# Nanobody variants against a Clostridium Se/S carrier-like protein

The target is the putative Se/S carrier protein-like domain-containing protein from Clostridium.

Target sequence: METIYIITFHSANNSLLAYKLLKNCRLKVVMIQTPCRLSAGCARSIEVKEKDIDTAVSTIKENSLSIQGIYKKFINPNTRRYDYVEVYY

Starting nanobody, numbered sequentially along the chain: EVQLVESGGGLVQPGGSLRLSCAASGFEISDAAMSWVRQAPGKGLEWIGRILLEGTTKYNPSLESLVTISRDNSKNTLYLQMNSLRAEDTATYYCARNKGYSGDGISGLGYWGQGTTVTVSS

Predicted structure:
């Protein structure tokens, strides 16, 4: 199964701008509620499939939008629930 | 504990080629955008480039024709291939990782190896 990444932002406005930008570039992204484990600040984040993560991050950066963090989403084998690990981009 | 250990440096003749290695431990290299940086004697740090999560590479435009960054995730190892070396490429070469999200360049690099020295001389 392909790995899913979550891009978090410092504000709701930045997440919406990034989402619109990526959709205009025809990237297959999903706006989601930020998992509580990842941020107390921004309530919205973007899910991106593994094959599109480098393009998505590059596009956001080239348009001067600020990213807070990037996380890999996976199923924890011990708990059988979603968990997240920060990637160092 | 995050550790990065560079190797493969040494003396090489002008026009020669060399491949440097960076063995990573304490994290999965596949979860990081990895960078190479160099410092020539008496000079500041110069960003060489980095490899992103999917293997996309970005390079300092002045070095792009001379270098190739790659990695082997199964060995948790980063590589720098250098070709057509000249005396000005004499430097200590470092691999490095960001602490979190950062960007291209040296800003945000928080974990560094000890470096490996490349000397290009007749």
């Amino acid at each position: 199964m392909e790995t899913i990444y979550i891009i978090t932002f410092h504000s709701a406005n930045n997440s919406l701008l990034a989402y619109k930008l990526l959709k205009n570039c025809r990237l297959k992204v999903v706006m989601i509620q930020t998992p509580c484990r990842l941020s107390a600040g921004c309530a919205r984040s973007i899910e991106v499939k593994e094959k599109d993560i480098d393009t998505a991050v590059s596009t956001i950066k080239e348009n001067s939008l600020s990213i807070q963090g990037i996380y890999k989403k996976f199923i924890n084998p011990n708990t059988r629930r979603y968990d997240y690990v920060e990637v160092y981009y | 504990e995050v550790q990065l250990v560079e190797s493969g440096g040494g003396l090489v003749q002008p026009g020669g080629s060399l491949r440097l290695s960076c063995a990573a431990s304490g994290f999965e290299i596949s979860d990081a955008a990895m960078s190479w940086v160099r410092q020539a004697p008496g000079k500041g740090l110069e960003w060489i480039g980095r490899i992103l999560l999917e293997g996309t590479t970005k390079y300092n435009p002045s070095l792009e024709s001379l270098v190739t960054i790659s990695r082997d995730n199964s060995k948790n190892t980063l590589y720098l291939q250098m070709n057509s070396l000249r005396a000005e490429d004499t430097a200590t070469y470092y691999c490095a990782r960001n602490k979190g999200y950062s960007g291209d360049g040296i800003s945000g690099l928080g974990y560094w190896g000890q470096g490996t020295t490349v000397t290009v001389s007749s």

All structures and binding outcomes here come from computation, not from experiment.

## CDR2 and CDR3 around target D54, Y88 and Y89

The first variant makes L52->Y in the binder's CDR2, where leucine rests against target D54 and Y89. The binder's predicted hold on the target is weaker than in the starting design. No reliable pose emerges, so the cause is unclear, though the larger ring may fit poorly in this sequence context.

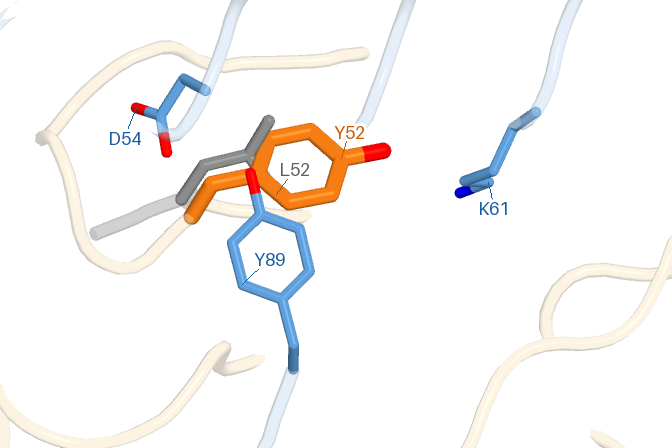
L52->Y laid onto the starting pose, with the old side chain gray, the new one orange, and target D54, K61 and Y89 blue. Here and below, any dashes link polar atoms that lie close in one sampled model; the text follows the consensus of the predictions, so the two can differ.

R97->I and N98->Y come together in CDR3. Binder R97 lies against target Y88, while N98 touches target Y89 and hydrogen bonds to its backbone. The pair produces weaker predicted binding than the start. The bound position is uncertain; losing the hydrogen bond may matter, but neither substitution can be singled out.

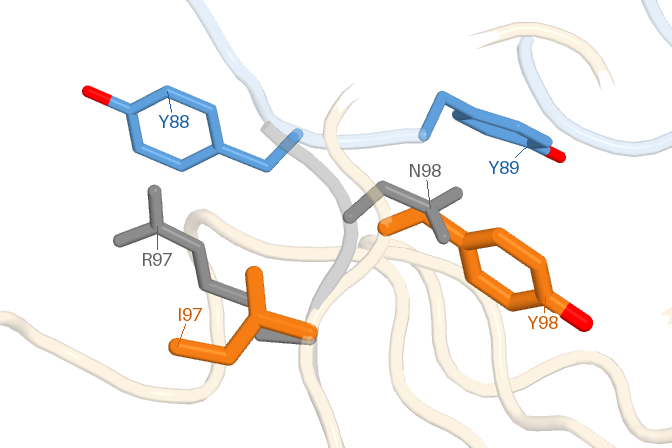
R97->I and N98->Y laid onto the starting pose, beside target Y88 and Y89.

L53->W replaces a CDR2 leucine that contacts target Y5, V87 and Y89 and bonds through its backbone to target D54. Predicted binding strength is lower than for the start. The model cannot place this variant reliably, and tryptophan may be too bulky for this hydrophobic patch.

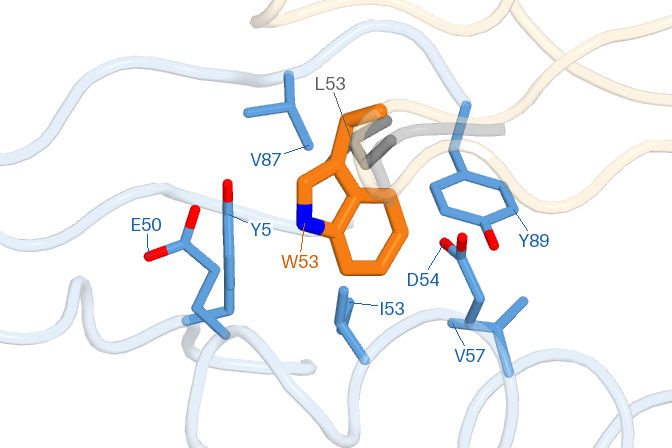
L53->W laid onto the starting pose, near target Y5, D54, V87 and Y89.

E54->F changes a CDR2 glutamate that touches target I53 and D54 and the like-charged E50. The predicted result is an improvement, and this becomes the best design so far. F54 lies against target E50 and K51 and keeps the backbone hydrogen bond to target D54, while binder R50 gains a hydrogen bond to the target Y89 backbone. Removing a negative charge from an acidic neighborhood probably helps, as may the ring's broad packing surface.

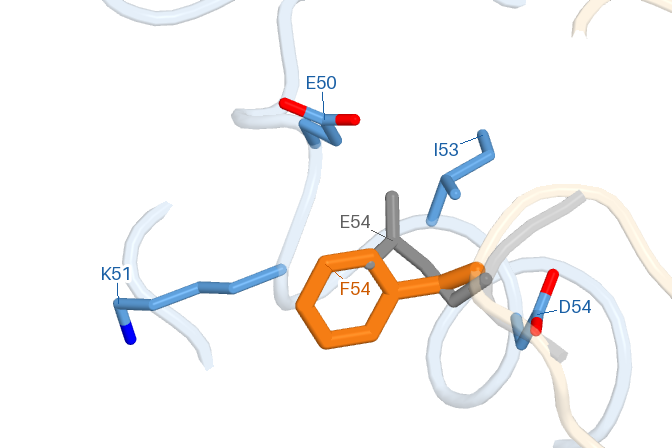
E54->F beside target E50, K51, I53 and D54.

With F54 carried forward, L53->T alters a leucine that now touches target I53 as well as Y5, V87 and Y89. In this variant, the modelled hold is far weaker than for the best design so far. There is no dependable pose, but a small, polar threonine plausibly leaves the hydrophobic patch underfilled.

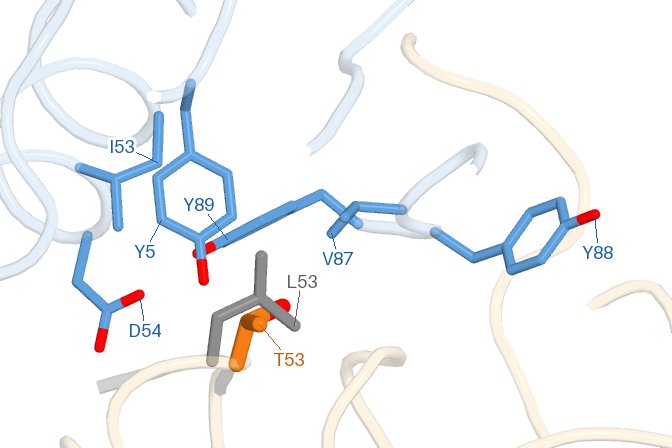
L53->T with target Y5, I53, V87 and Y89.

## CDR3 beside target K61

D104->E lengthens a CDR3 aspartate that only grazes K61 on the target helix. It produces essentially unaltered predicted binding, and D104 stays. E104 settles against K61, but binder R50 and S102 lose their hydrogen bonds to the target Y89 backbone, so gain and loss may cancel.

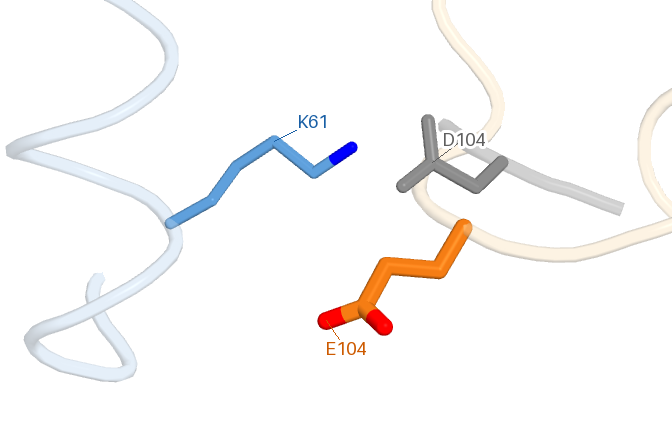
D104->E next to target K61.

## The loops along the target helix and C-terminal segment

F54->S removes the binder ring that lies against target E50 and K51. Computed binding strength is far lower than for the best design so far. The pose is unresolved. Serine is also uncharged, which suggests that position 54 needs packing surface as well as freedom from repulsion.

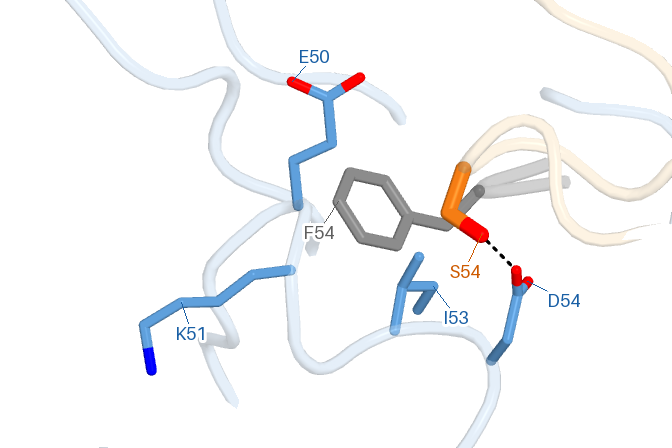
F54->S near target E50, K51, I53 and D54.

D31->T is paired with L52->H. In CDR1, D31 forms a salt bridge with target K72 and a backbone hydrogen bond with target Y88, while L52 touches target D54 and Y89. The prediction is a large setback. Without a trustworthy pose, the loss of the salt bridge cannot be separated from the effect of a polar histidine at 52.

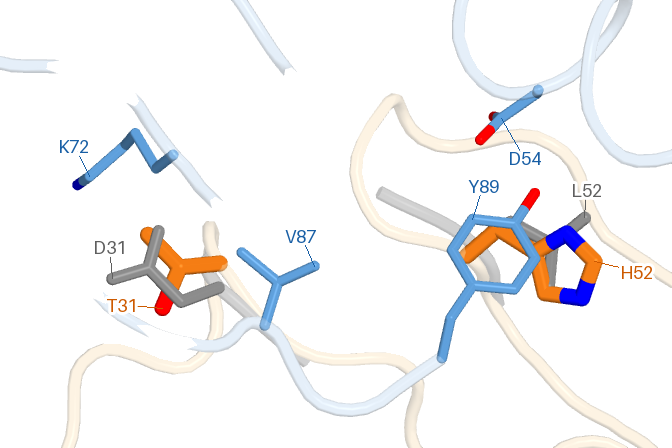
D31->T and L52->H laid onto the earlier pose, with target D54, K72, V87 and Y89.

L52->D puts a carboxylate where the binder's leucine meets target D54 and Y89. The binder's expected hold on the target is far weaker. No clear pose results, but aspartate would likely repel target D54 and offer little nonpolar surface to Y89.

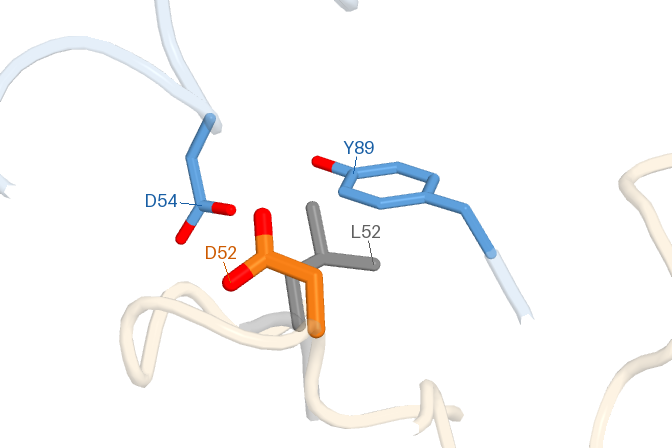
L52->D laid onto the earlier pose, beside target D54 and Y89.

Another variant combines L52->D with F54->L, changing the residues that touch target D54 and Y89, and E50 and K51, respectively. The combination produces far weaker predicted binding than the best design so far. Its placement is uncertain, and since L52->D alone has a large effect, it says little about leucine at 54.

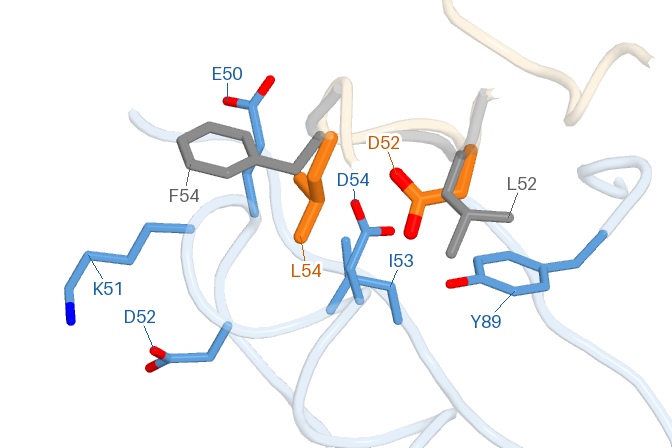
L52->D and F54->L laid onto the earlier pose, near target E50, K51, D54 and Y89.

K99->M removes the charge of a CDR3 lysine that just brushes target E86 and Y88. Modelled binding strength is lower than for the best design so far. M99 only skims Y88, and contacts shift elsewhere. Binder K58 gains a salt bridge with target E62, and binder Y101 reaches target G69 and E86, but R50 loses its bond to target Y89 and L53 leaves target Y5. These mixed changes do not clearly explain the result.

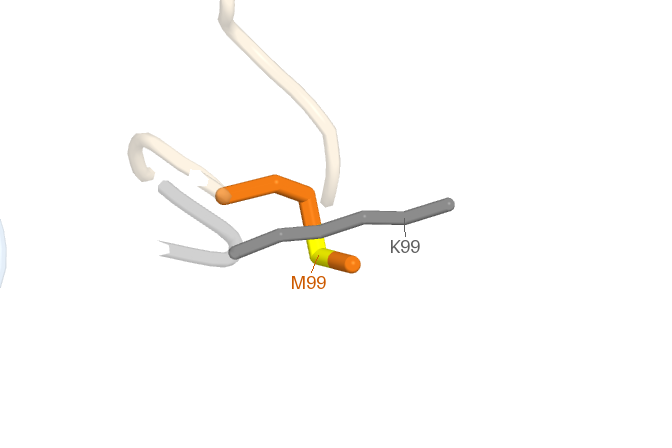
K99->M, with no target residue close enough to be drawn.

T56->K comes with K99->I. In CDR2, T56 touches target D54 and hydrogen bonds to it through both side chain and backbone, while K99 sits at the edge of target E86 and Y88. The computed outcome is a large setback. No reliable pose is available; losing the threonine hydroxyl is a plausible cause, but the change at 99 may contribute.

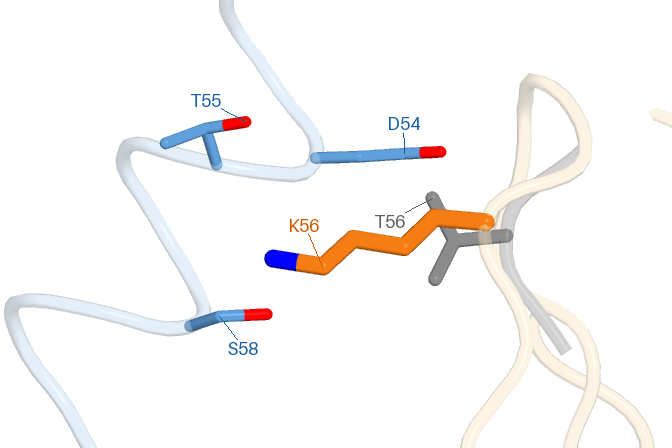
T56->K beside target D54, T55 and S58.

L53->Y places an aromatic ring where leucine contacts target Y5, I53, V87 and Y89. In this variant, the predicted hold is far weaker. The model finds no convincing arrangement. Taken with tryptophan and threonine, this suggests that the site prefers a medium-sized aliphatic side chain.

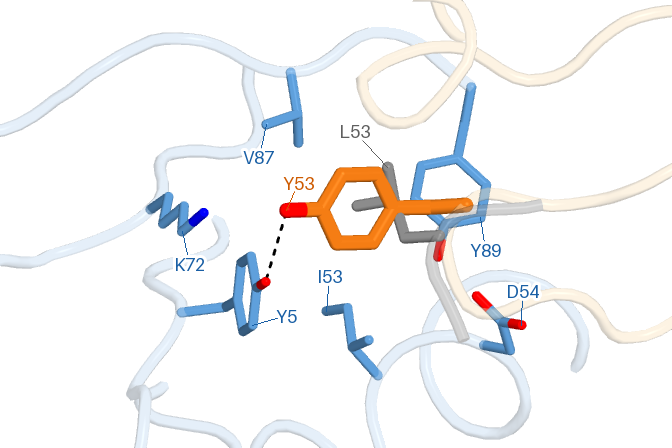
L53->Y among target Y5, I53, V87 and Y89.

L52->Y is next combined with N98->H. Binder L52 touches target D54 and Y89, while N98 touches target Y88 and Y89 and bonds to the Y89 backbone. The pair produces tighter predicted binding, and both substitutions join F54 in the best design so far.

Y52 keeps leucine's contacts and adds target S58, while H98 preserves the hydrogen bond. Binder F54 takes over target Y5 and I53 from L53, binder K58 gains a salt bridge with target E62, and R50 loses its bond to target Y89. Broader coverage of the helix may explain the gain. L52->Y alone fares worse in the starting design, so its effect may depend on H98, F54 or both.

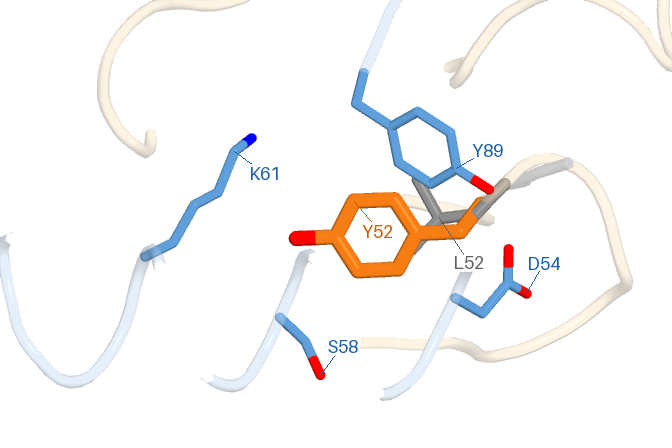
L52->Y with target D54, S58, K61 and Y89.

A32->P and F54->H change a CDR1 alanine that touches target Y88 and the ring now lying against target Y5, E50, I53 and D54. Predicted binding strength is far lower than for the best design so far. The pose is uncertain. Proline may distort CDR1 and histidine may pack less well, but their effects are not separated.

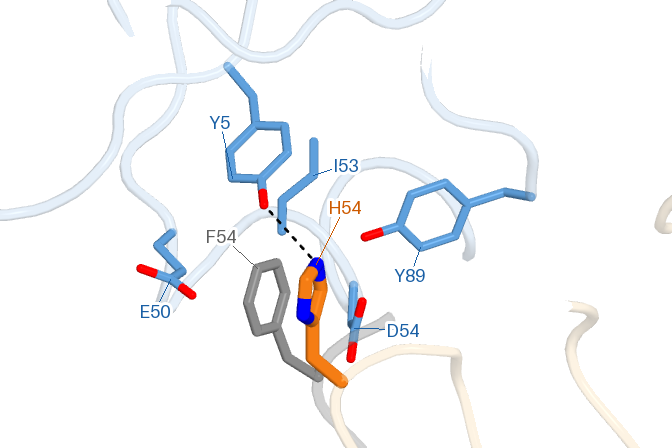
F54->H near target Y5, E50, I53 and D54.

F54->N replaces the same ring, together with G100->M at a CDR3 glycine in slight contact with target Y88 and Y89. The model predicts a large setback. It gives no dependable pose; asparagine could forfeit hydrophobic packing, and methionine could crowd the loop or restrict its backbone.

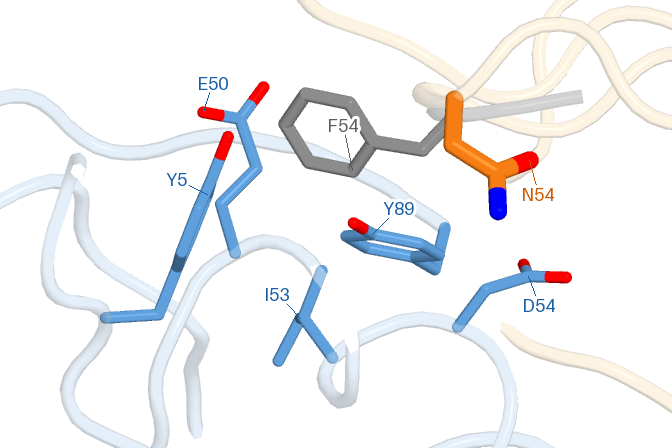
F54->N beside target Y5, E50, I53 and D54.

## CDR1 along target V85 to Y89

A33->P alters a binder alanine that touches target Y89 and forms a backbone-to-backbone hydrogen bond with target Y88. The binder's computed hold is far weaker. Its placement is unresolved, but proline lacks an amide hydrogen and constrains the chain, either of which could disrupt this pairing.

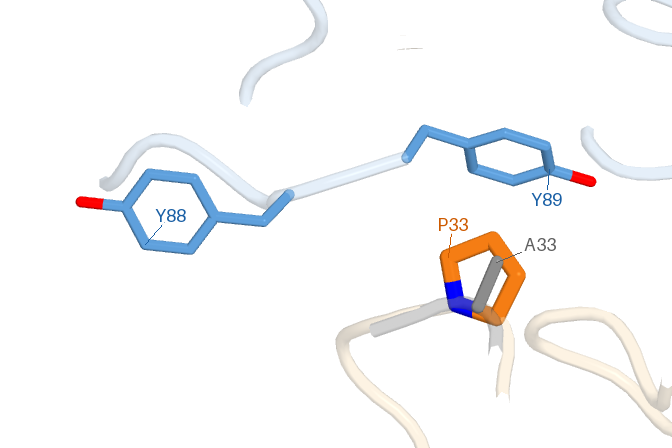
A33->P next to target Y88 and Y89.

D31->M replaces the binder aspartate that forms a salt bridge with target K72, touches V87 and pairs with the Y88 backbone. It produces tighter predicted binding and is carried into the best design so far. M31 gives up the salt bridge, keeps the backbone bond and lies against both target V85 and V87. Covering these valines may be worth more than a charge pair that competes with water.

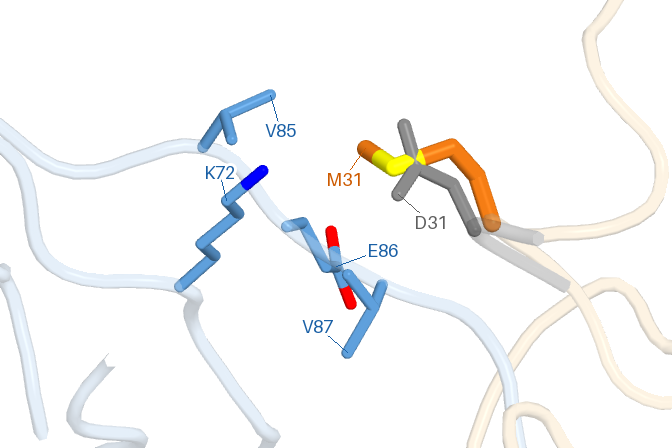
D31->M with target K72, V85, E86 and V87.

## CDR2 beside target S58 and E62

K58->Y changes a binder lysine that hydrogen bonds to target S58 and forms a salt bridge with target E62. Predicted binding strength is about level with the best design so far, and K58 stays. Y58 rests against target S58 and still bonds to it, but the salt bridge is gone. Binder Y52 gains a contact with target V57 and a hydrogen bond to K61, as Y101 and S102 respectively lose theirs, so the exchanges may balance.

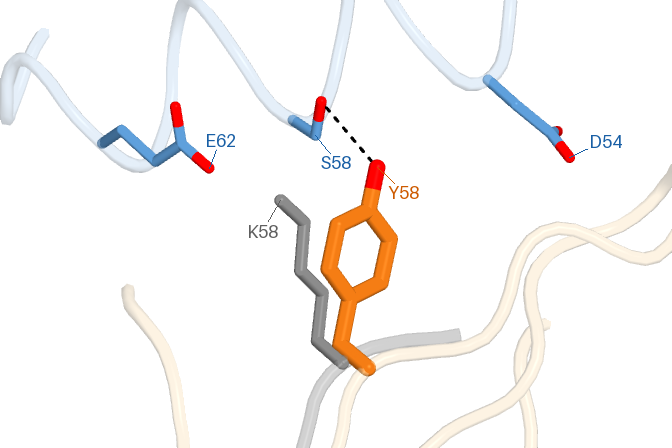
K58->Y beside target D54, S58 and E62.

## The whole interface

The best design overall carries D31->M, L52->Y, E54->F and N98->H. Its predicted binding is far stronger than that of the start, and its interface is modelled with moderate confidence.

Final sequence: EVQLVESGGGLVQPGGSLRLSCAASGFEISMAAMSWVRQAPGKGLEWIGRIYLFGTTKYNPSLESLVTISRDNSKNTLYLQMNSLRAEDTATYYCARHKGYSGDGISGLGYWGQGTTVTVSS

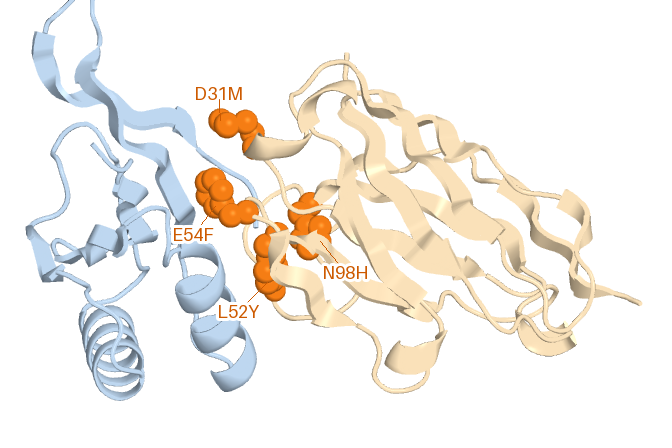
The final complex, with the target pale blue, the binder pale orange and the side chains that differ from the start as orange spheres.

The predictions favor a binder that grips both the target's C-terminal segment and the helix bearing D54. Along target V85 to Y89, they favor methionine over aspartate at binder position 31, with the backbones of 31 and 33 free to pair with target Y88. Binder A32 and R97 also lie against Y88, and position 98 supplies a hydrogen bond to the target Y89 backbone.

In CDR2, the predictions favor leucine at 53, a large nonpolar ring at 54 and a side chain at 52 that can pack against target Y89: leucine, or tyrosine in the company of F54 and H98. The best model also keeps hydrogen bonds to target D54 from the CDR2 backbone and the T56 hydroxyl, with binder K58, Y101 and S102 meeting the helix farther along.

The predictions disfavor acidic residues at binder positions 52 and 54, threonine or bulky aromatics at 53, serine at 54, proline at 33 and methionine in place of K99. Glutamate at 104 and tyrosine at 58 appear tolerated but bring no predicted gain.